# Nanobody Recognition of a Streptomyces DUF5133 Protein

The target is a DUF5133 domain-containing protein from Streptomyces.

Target sequence: MLPDPHTLRHHLAHFRDLRRRTLTAPHDPALRARYEDAGYTLCVLLGHRAVHRALTAAEQLVSAHRPGGPPQLAGPEAGT

Starting nanobody, numbered sequentially along the chain: QVQLVESGGGLVQAGGSLRLSCAASGITSSIRITAWYRQDPGKQRALVARIKRDGSTYYDDSVKGRFTISRDNAKNTVHLQMNSLKPEDTAVYYCNAYERVEFELYWGQGTQVTVSS

All structures and binding effects described here are computed predictions, not experimental measurements.

## 1. Y98S

The Y98S mutant, edited in the binder's CDR3 loop, is predicted to bind worse than the starting design. The tyrosine hydrogen-bonds to target E36 and lies against both E36 and Y40 of a target helix. Serine leaves the binding mode uncertain, probably because it is too small to cover this surface.

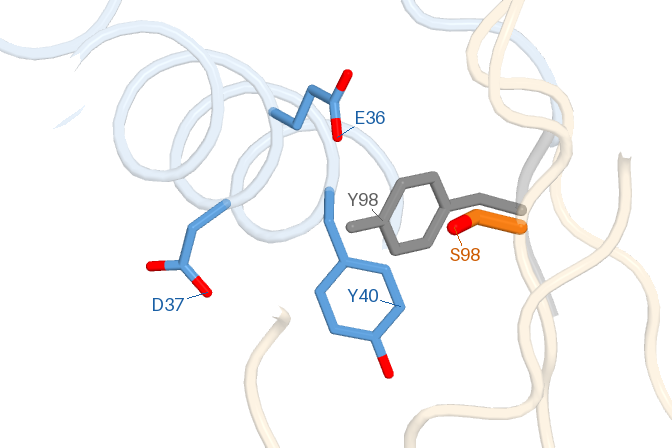
Y98S beside target E36, D37 and Y40, with the old side chain gray, the new one orange and target residues blue. Dashes in these pictures mark polar contacts in a single prediction; the description keeps to bonds found in a majority of the models.

## 2. F103M

Predicted binding is improved by F103M in CDR3, and this mutant becomes the current lead. Methionine keeps phenylalanine's packing against target Y35 and V51 and the main-chain hydrogen bond with V51, but gives up contact with E36.

The binder also shifts. Its R32 and K52 form salt bridges with target E36 and D37, respectively, and its I33 meets target Y40. Binder T34 and R50 leave Y40, and R53 leaves target A33. The flexible side chain may permit a better overall fit, so the benefit need not be local.

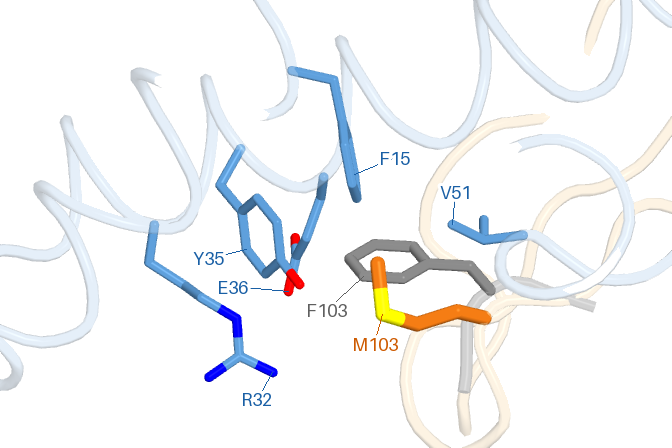
F103M with target F15, R32, Y35, E36 and V51.

## 3. L105D

With L105D in CDR3, the binder is predicted to bind far worse than the current lead. Leucine rests against target Y40, C43, V44 and R49, while its backbone hydrogen-bonds to that of R49. The mutant cannot be placed reliably. Aspartate is costly to strip of water and probably suits this largely nonpolar patch poorly, despite the nearby arginine.

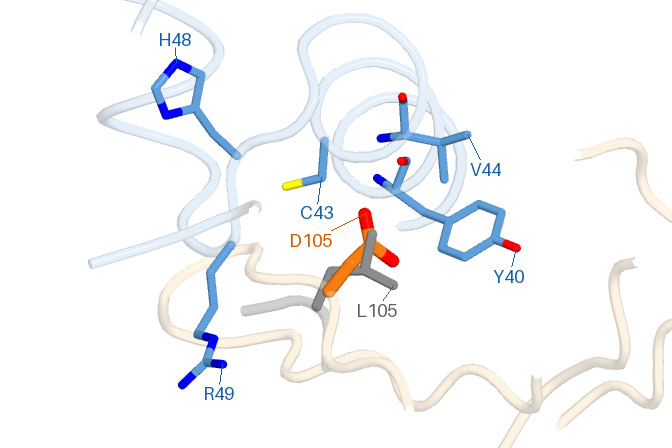
L105D laid onto the earlier design's pose, with target Y40, C43, V44, H48 and R49.

## 4. R100L

R100L in CDR3 leaves predicted binding essentially unchanged, and the current lead stays. The arginine forms a salt bridge with target E36 but also sits near the like charge of target R32. Leucine only grazes these residues, so losing attraction and repulsion together may balance out. Salt bridges are also exchanged elsewhere, with binder R50 and R53 replacing R32 and K52 as partners for target D37 and E36.

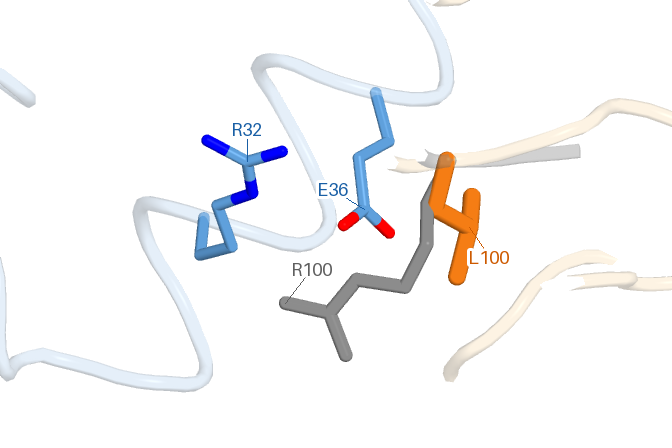
R100L with target R32 and E36.

## 5. Y98T

Predicted binding is greatly reduced by Y98T. In the current lead, the tyrosine ring spans target E36, G39, Y40 and V51. Threonine yields no dependable model of the complex. Like serine, it is short and polar, and its extra methyl group seems unable to replace the ring's packing.

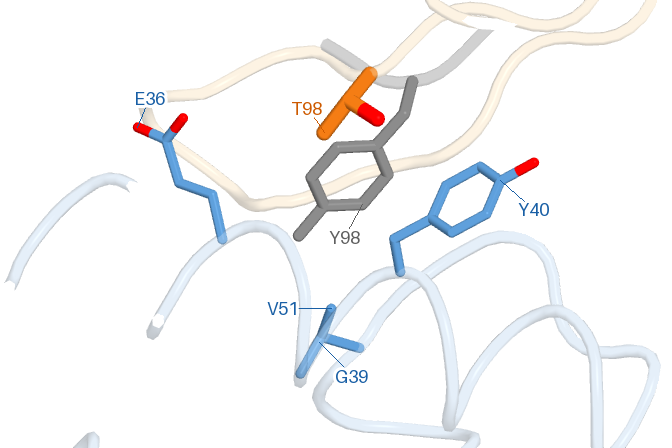
Y98T with target E36, G39, Y40 and V51.

## 6. R100H

The R100H mutant is predicted to bind about as well as the current lead and is not kept. Histidine still packs against target E36, with a hydrogen bond replacing the salt bridge, and its backbone hydrogen-bonds to target R32. This again suggests that binder position 100 does not need a full positive charge.

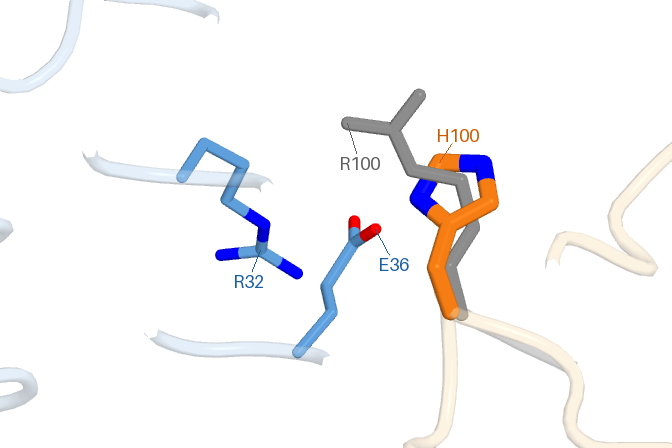
R100H with target R32 and E36.

## 7. L105K

L105K is predicted to bind much worse. Leucine's contacts with target Y40, C43, V44 and R49 give way to an uncertain binding mode. Lysine would bring a positive charge into a nonpolar patch bordered by arginine. Since both charges fare badly here, the site probably depends on hydrophobic packing.

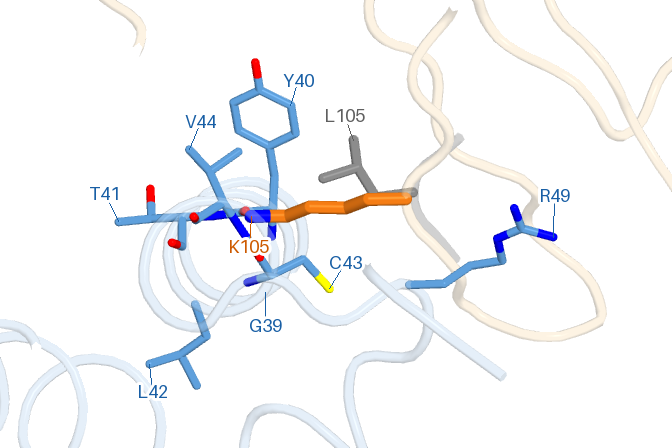
L105K laid onto the earlier design's pose, with nearby target residues including Y40, C43, V44 and R49.

## 8. K52M

Changing the CDR2 loop with K52M reduces predicted binding. The lysine forms a salt bridge with target D37, whereas the methionine mutant has no well-defined placement. Methionine offers similar reach without the charge, which suggests that the amino group matters beside this acidic residue.

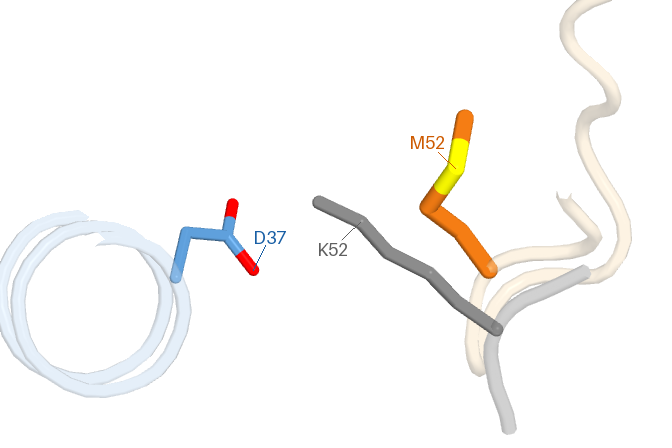
K52M laid onto the earlier design's pose, with target D37.

## 9. Y98D

The binder is predicted to bind far worse with Y98D. The ring that covers target E36, G39, Y40 and V51 is gone, and no trustworthy arrangement emerges. Aspartate is short and polar like the earlier replacements, and its charge may also repel E36.

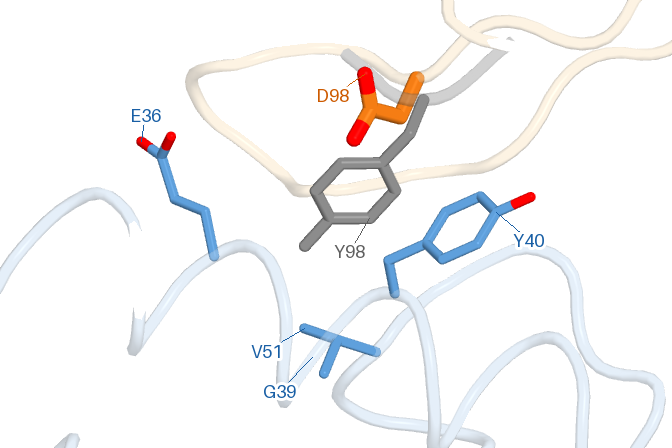
Y98D with target E36, G39, Y40 and V51.

## 10. R100K

For R100K, predicted binding is reduced. Lysine retains the charge with which arginine pairs with target E36 and confronts target R32, yet the modelled complex becomes unreliable. The contacts do not explain why this conservative edit fares worse than leucine or histidine.

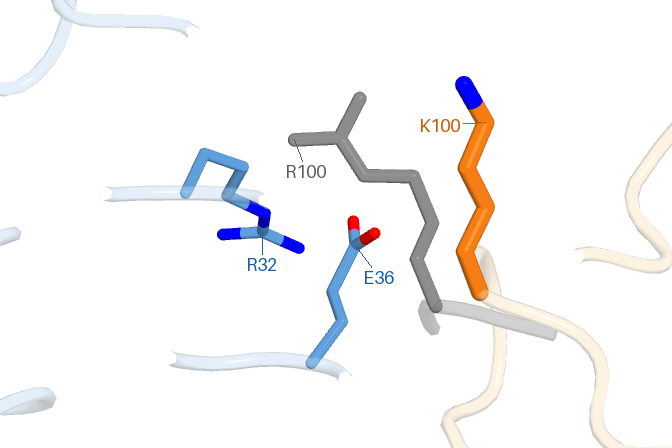
R100K with target R32 and E36.

## 11. Y106F

Y106F, at the end of CDR3, makes no appreciable difference to predicted binding and is not carried forward. Both rings pack against target R49, so the tyrosine hydroxyl appears to add little in this design.

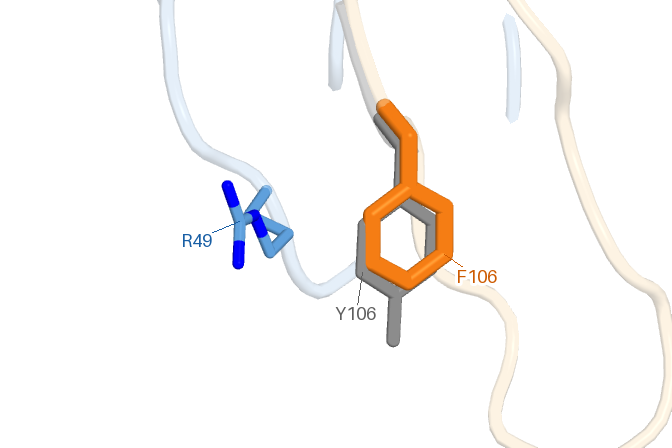
Y106F with target R49.

## 12. R100S

The R100S mutant is predicted to bind better and becomes the current lead. Serine replaces the salt bridge to target E36 with a hydrogen bond and removes the positive charge near target R32. Binder Y98 gains a hydrogen bond to the backbone of target Y40, and binder M103 now packs against E36.

Charge removal alone is an unlikely explanation, since leucine brings no gain, and histidine also hydrogen-bonds to E36 without benefit. Serine's small size may let the neighboring loop residues settle more closely.

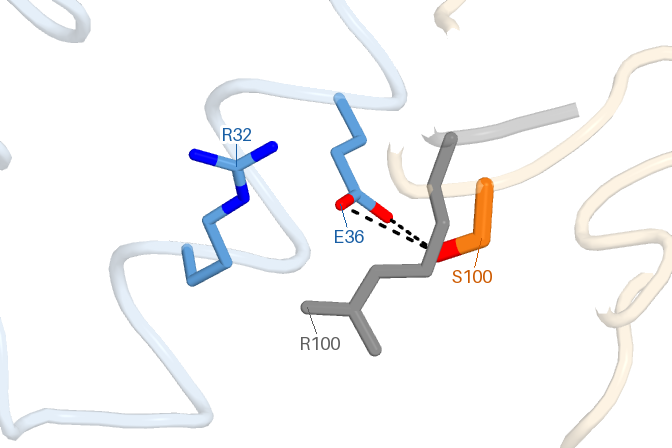
R100S with target R32 and E36.

## 13. E104T

Predicted binding is reduced by E104T in CDR3. Glutamate packs against target A50, whereas threonine contacts target R49, against which binder L105 also gains packing. These contacts do not clearly account for the loss, although a negative charge may be useful near R49.

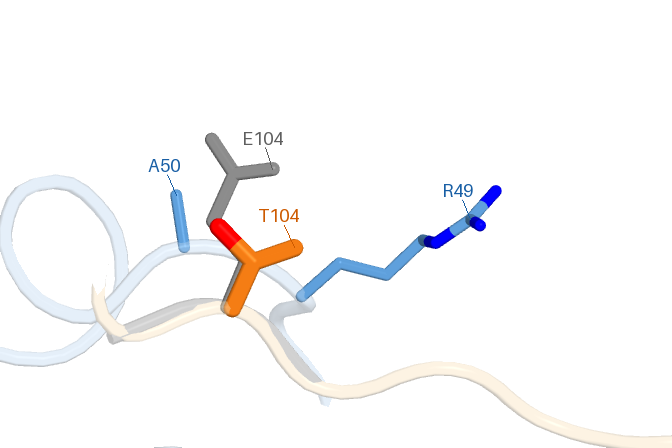
E104T with target R49 and A50.

## 14. K52E

K52E is predicted to bind far worse than the current lead. The salt bridge with target D37 becomes a close approach of two negative charges. Binder R53 picks up salt bridges with target E36 and D37, and T34 hydrogen-bonds to target Y40, while binder R32 and I33 lose packing. Together with K52M, this suggests that removing the positive charge is costly and reversing it more so.

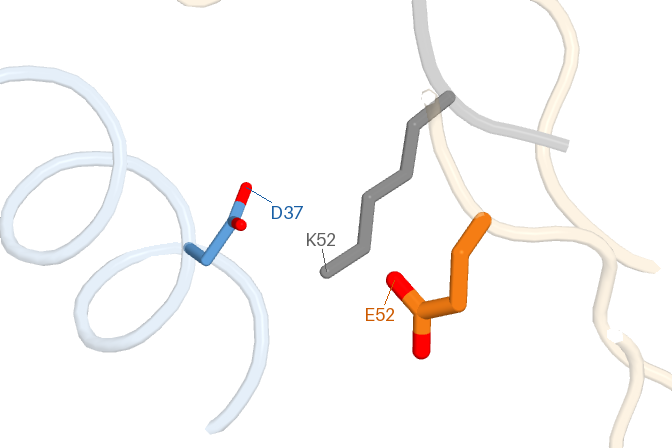
K52E with target D37.

## 15. Y106F

Made in the current lead, which now carries S100, Y106F is predicted to bind worse. Either ring still lies against target R49. Binder M103 loses packing with target E36, while S100 gains it and L105 gains packing with R49. These small changes offer no clear cause, but an edit that is neutral in one background evidently need not be neutral in another.

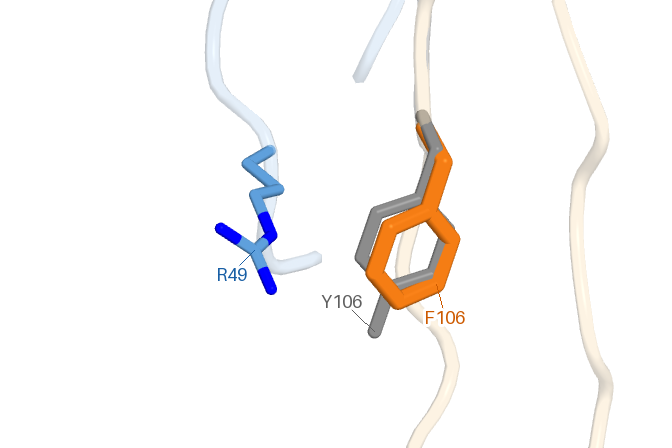
Y106F beside target R49.

## 16. Y98L

Y98L improves predicted binding and is carried forward. Leucine keeps the packing against target E36 and Y40, while giving up tyrosine's hydrogen bonds to their backbones and its contacts with G39 and V51. Binder T34 returns to Y40, and binder R50 hydrogen-bonds to target T41 and the backbone of D37. Binder R32 loses contacts with target A33, E36 and D37.

Serine, threonine and aspartate all fare worse than tyrosine here, though in earlier backgrounds. The likely requirement is therefore nonpolar bulk, which need not be aromatic.

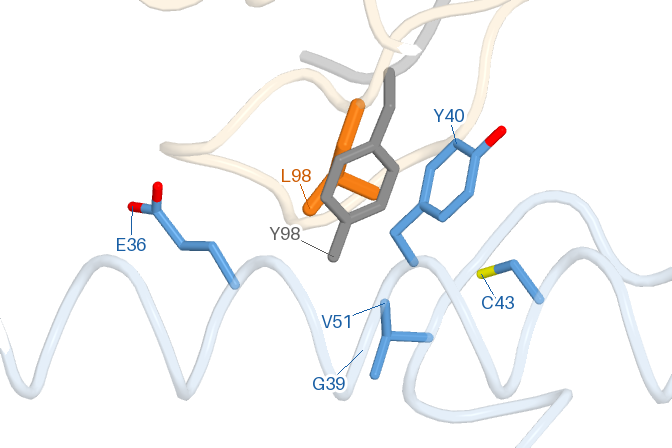
Y98L with target E36, G39, Y40, C43 and V51.

## 17. T34R

With T34R in the CDR1 loop, the binder is predicted to bind better, giving a new current lead. Threonine packs only against target Y40. Arginine keeps that contact, packs against E36 and forms salt bridges with both E36 and D37, although binder R53 loses packing with D37. Its length and charge appear well matched to an aromatic residue flanked by acids.

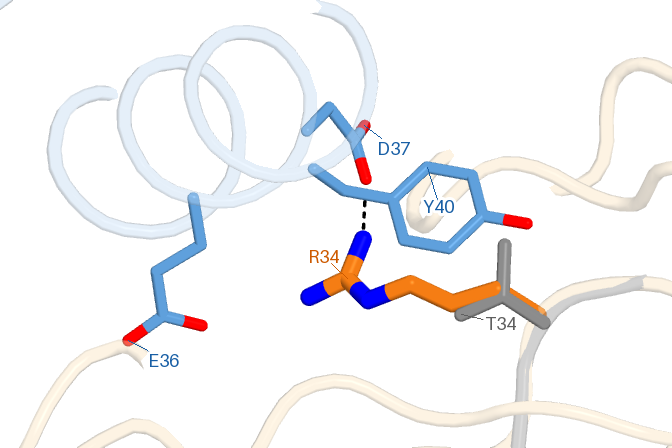
T34R with target E36, D37 and Y40.

## 18. Y58E

Predicted binding is about the same with Y58E in CDR2, and the edit is not kept. Neither tyrosine nor glutamate makes persistent contact with the target, which probably explains why so large a chemical change is tolerated.

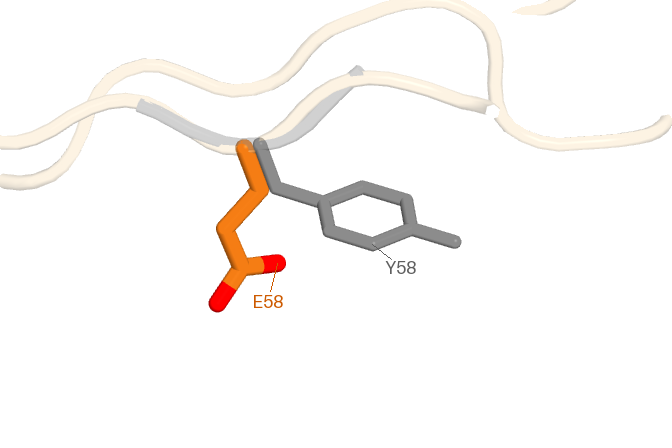
Y58E, with no target residue close enough to be drawn.

## 19. N96D

The N96D mutant, edited at the base of CDR3, is predicted to bind far worse. Aspartate, like asparagine, packs against target Y40 and hydrogen-bonds to it. However, binder L105 loses contact with target V44, and binder Y106 loses its packing and hydrogen bond with target R49. The shape is nearly the same, so the new charge is the likely cause, perhaps because it is costly to bury and unsettles the loop.

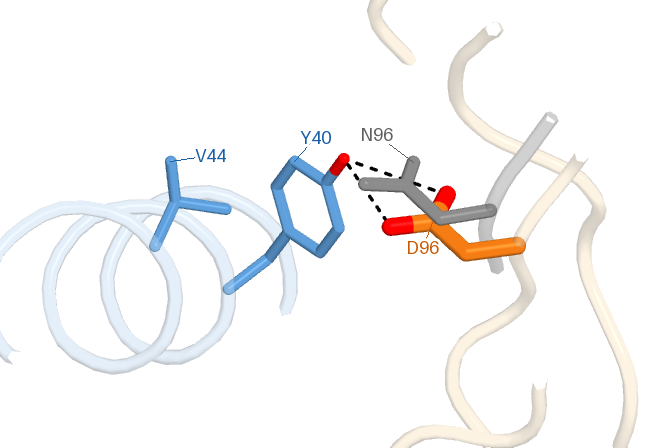
N96D with target Y40 and V44.

## The final design

The best design combines F103M, R100S, Y98L and T34R. It is predicted to bind far better than the starting nanobody, and its interface is modelled with confidence.

Final sequence: QVQLVESGGGLVQAGGSLRLSCAASGITSSIRIRAWYRQDPGKQRALVARIKRDGSTYYDDSVKGRFTISRDNAKNTVHLQMNSLKPEDTAVYYCNALESVEMELYWGQGTQVTVSS

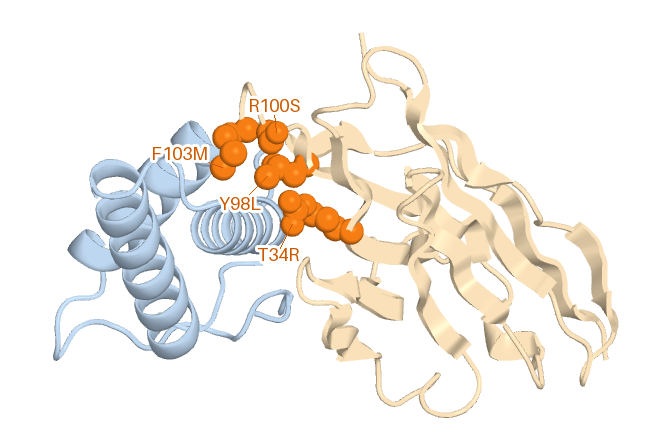
The whole final complex, with the target pale blue, the binder pale orange and the side chains that differ from the start as orange spheres.

## What the target wants from a binder

The predictions favor close packing around target Y40, which binder R34, R50, N96, L98 and L105 all touch. They favor nonpolar bulk at binder 98, leucine at 105 and a neutral amide at 96. Methionine is preferred to phenylalanine at 103, against target Y35 and V51. Backbone hydrogen bonds from binder 103 and 105 to target V51 and R49 tie CDR3 to the target's loop.

Positive charge is favored only in particular places. Arginine at binder 34 reaches target E36 and D37. Lysine is preferred at 52, although in the final model it packs against D37 and contacts target T80 without the earlier salt bridge. At binder 100, between target E36 and R32, a small neutral serine does best. Binder E104 and Y106, which end up salt-bridged and hydrogen-bonded to target R49, are worth retaining.

The predictions disfavor short polar residues at binder 98, either charge at 105, an acid at 52 or 96, and lysine at 100.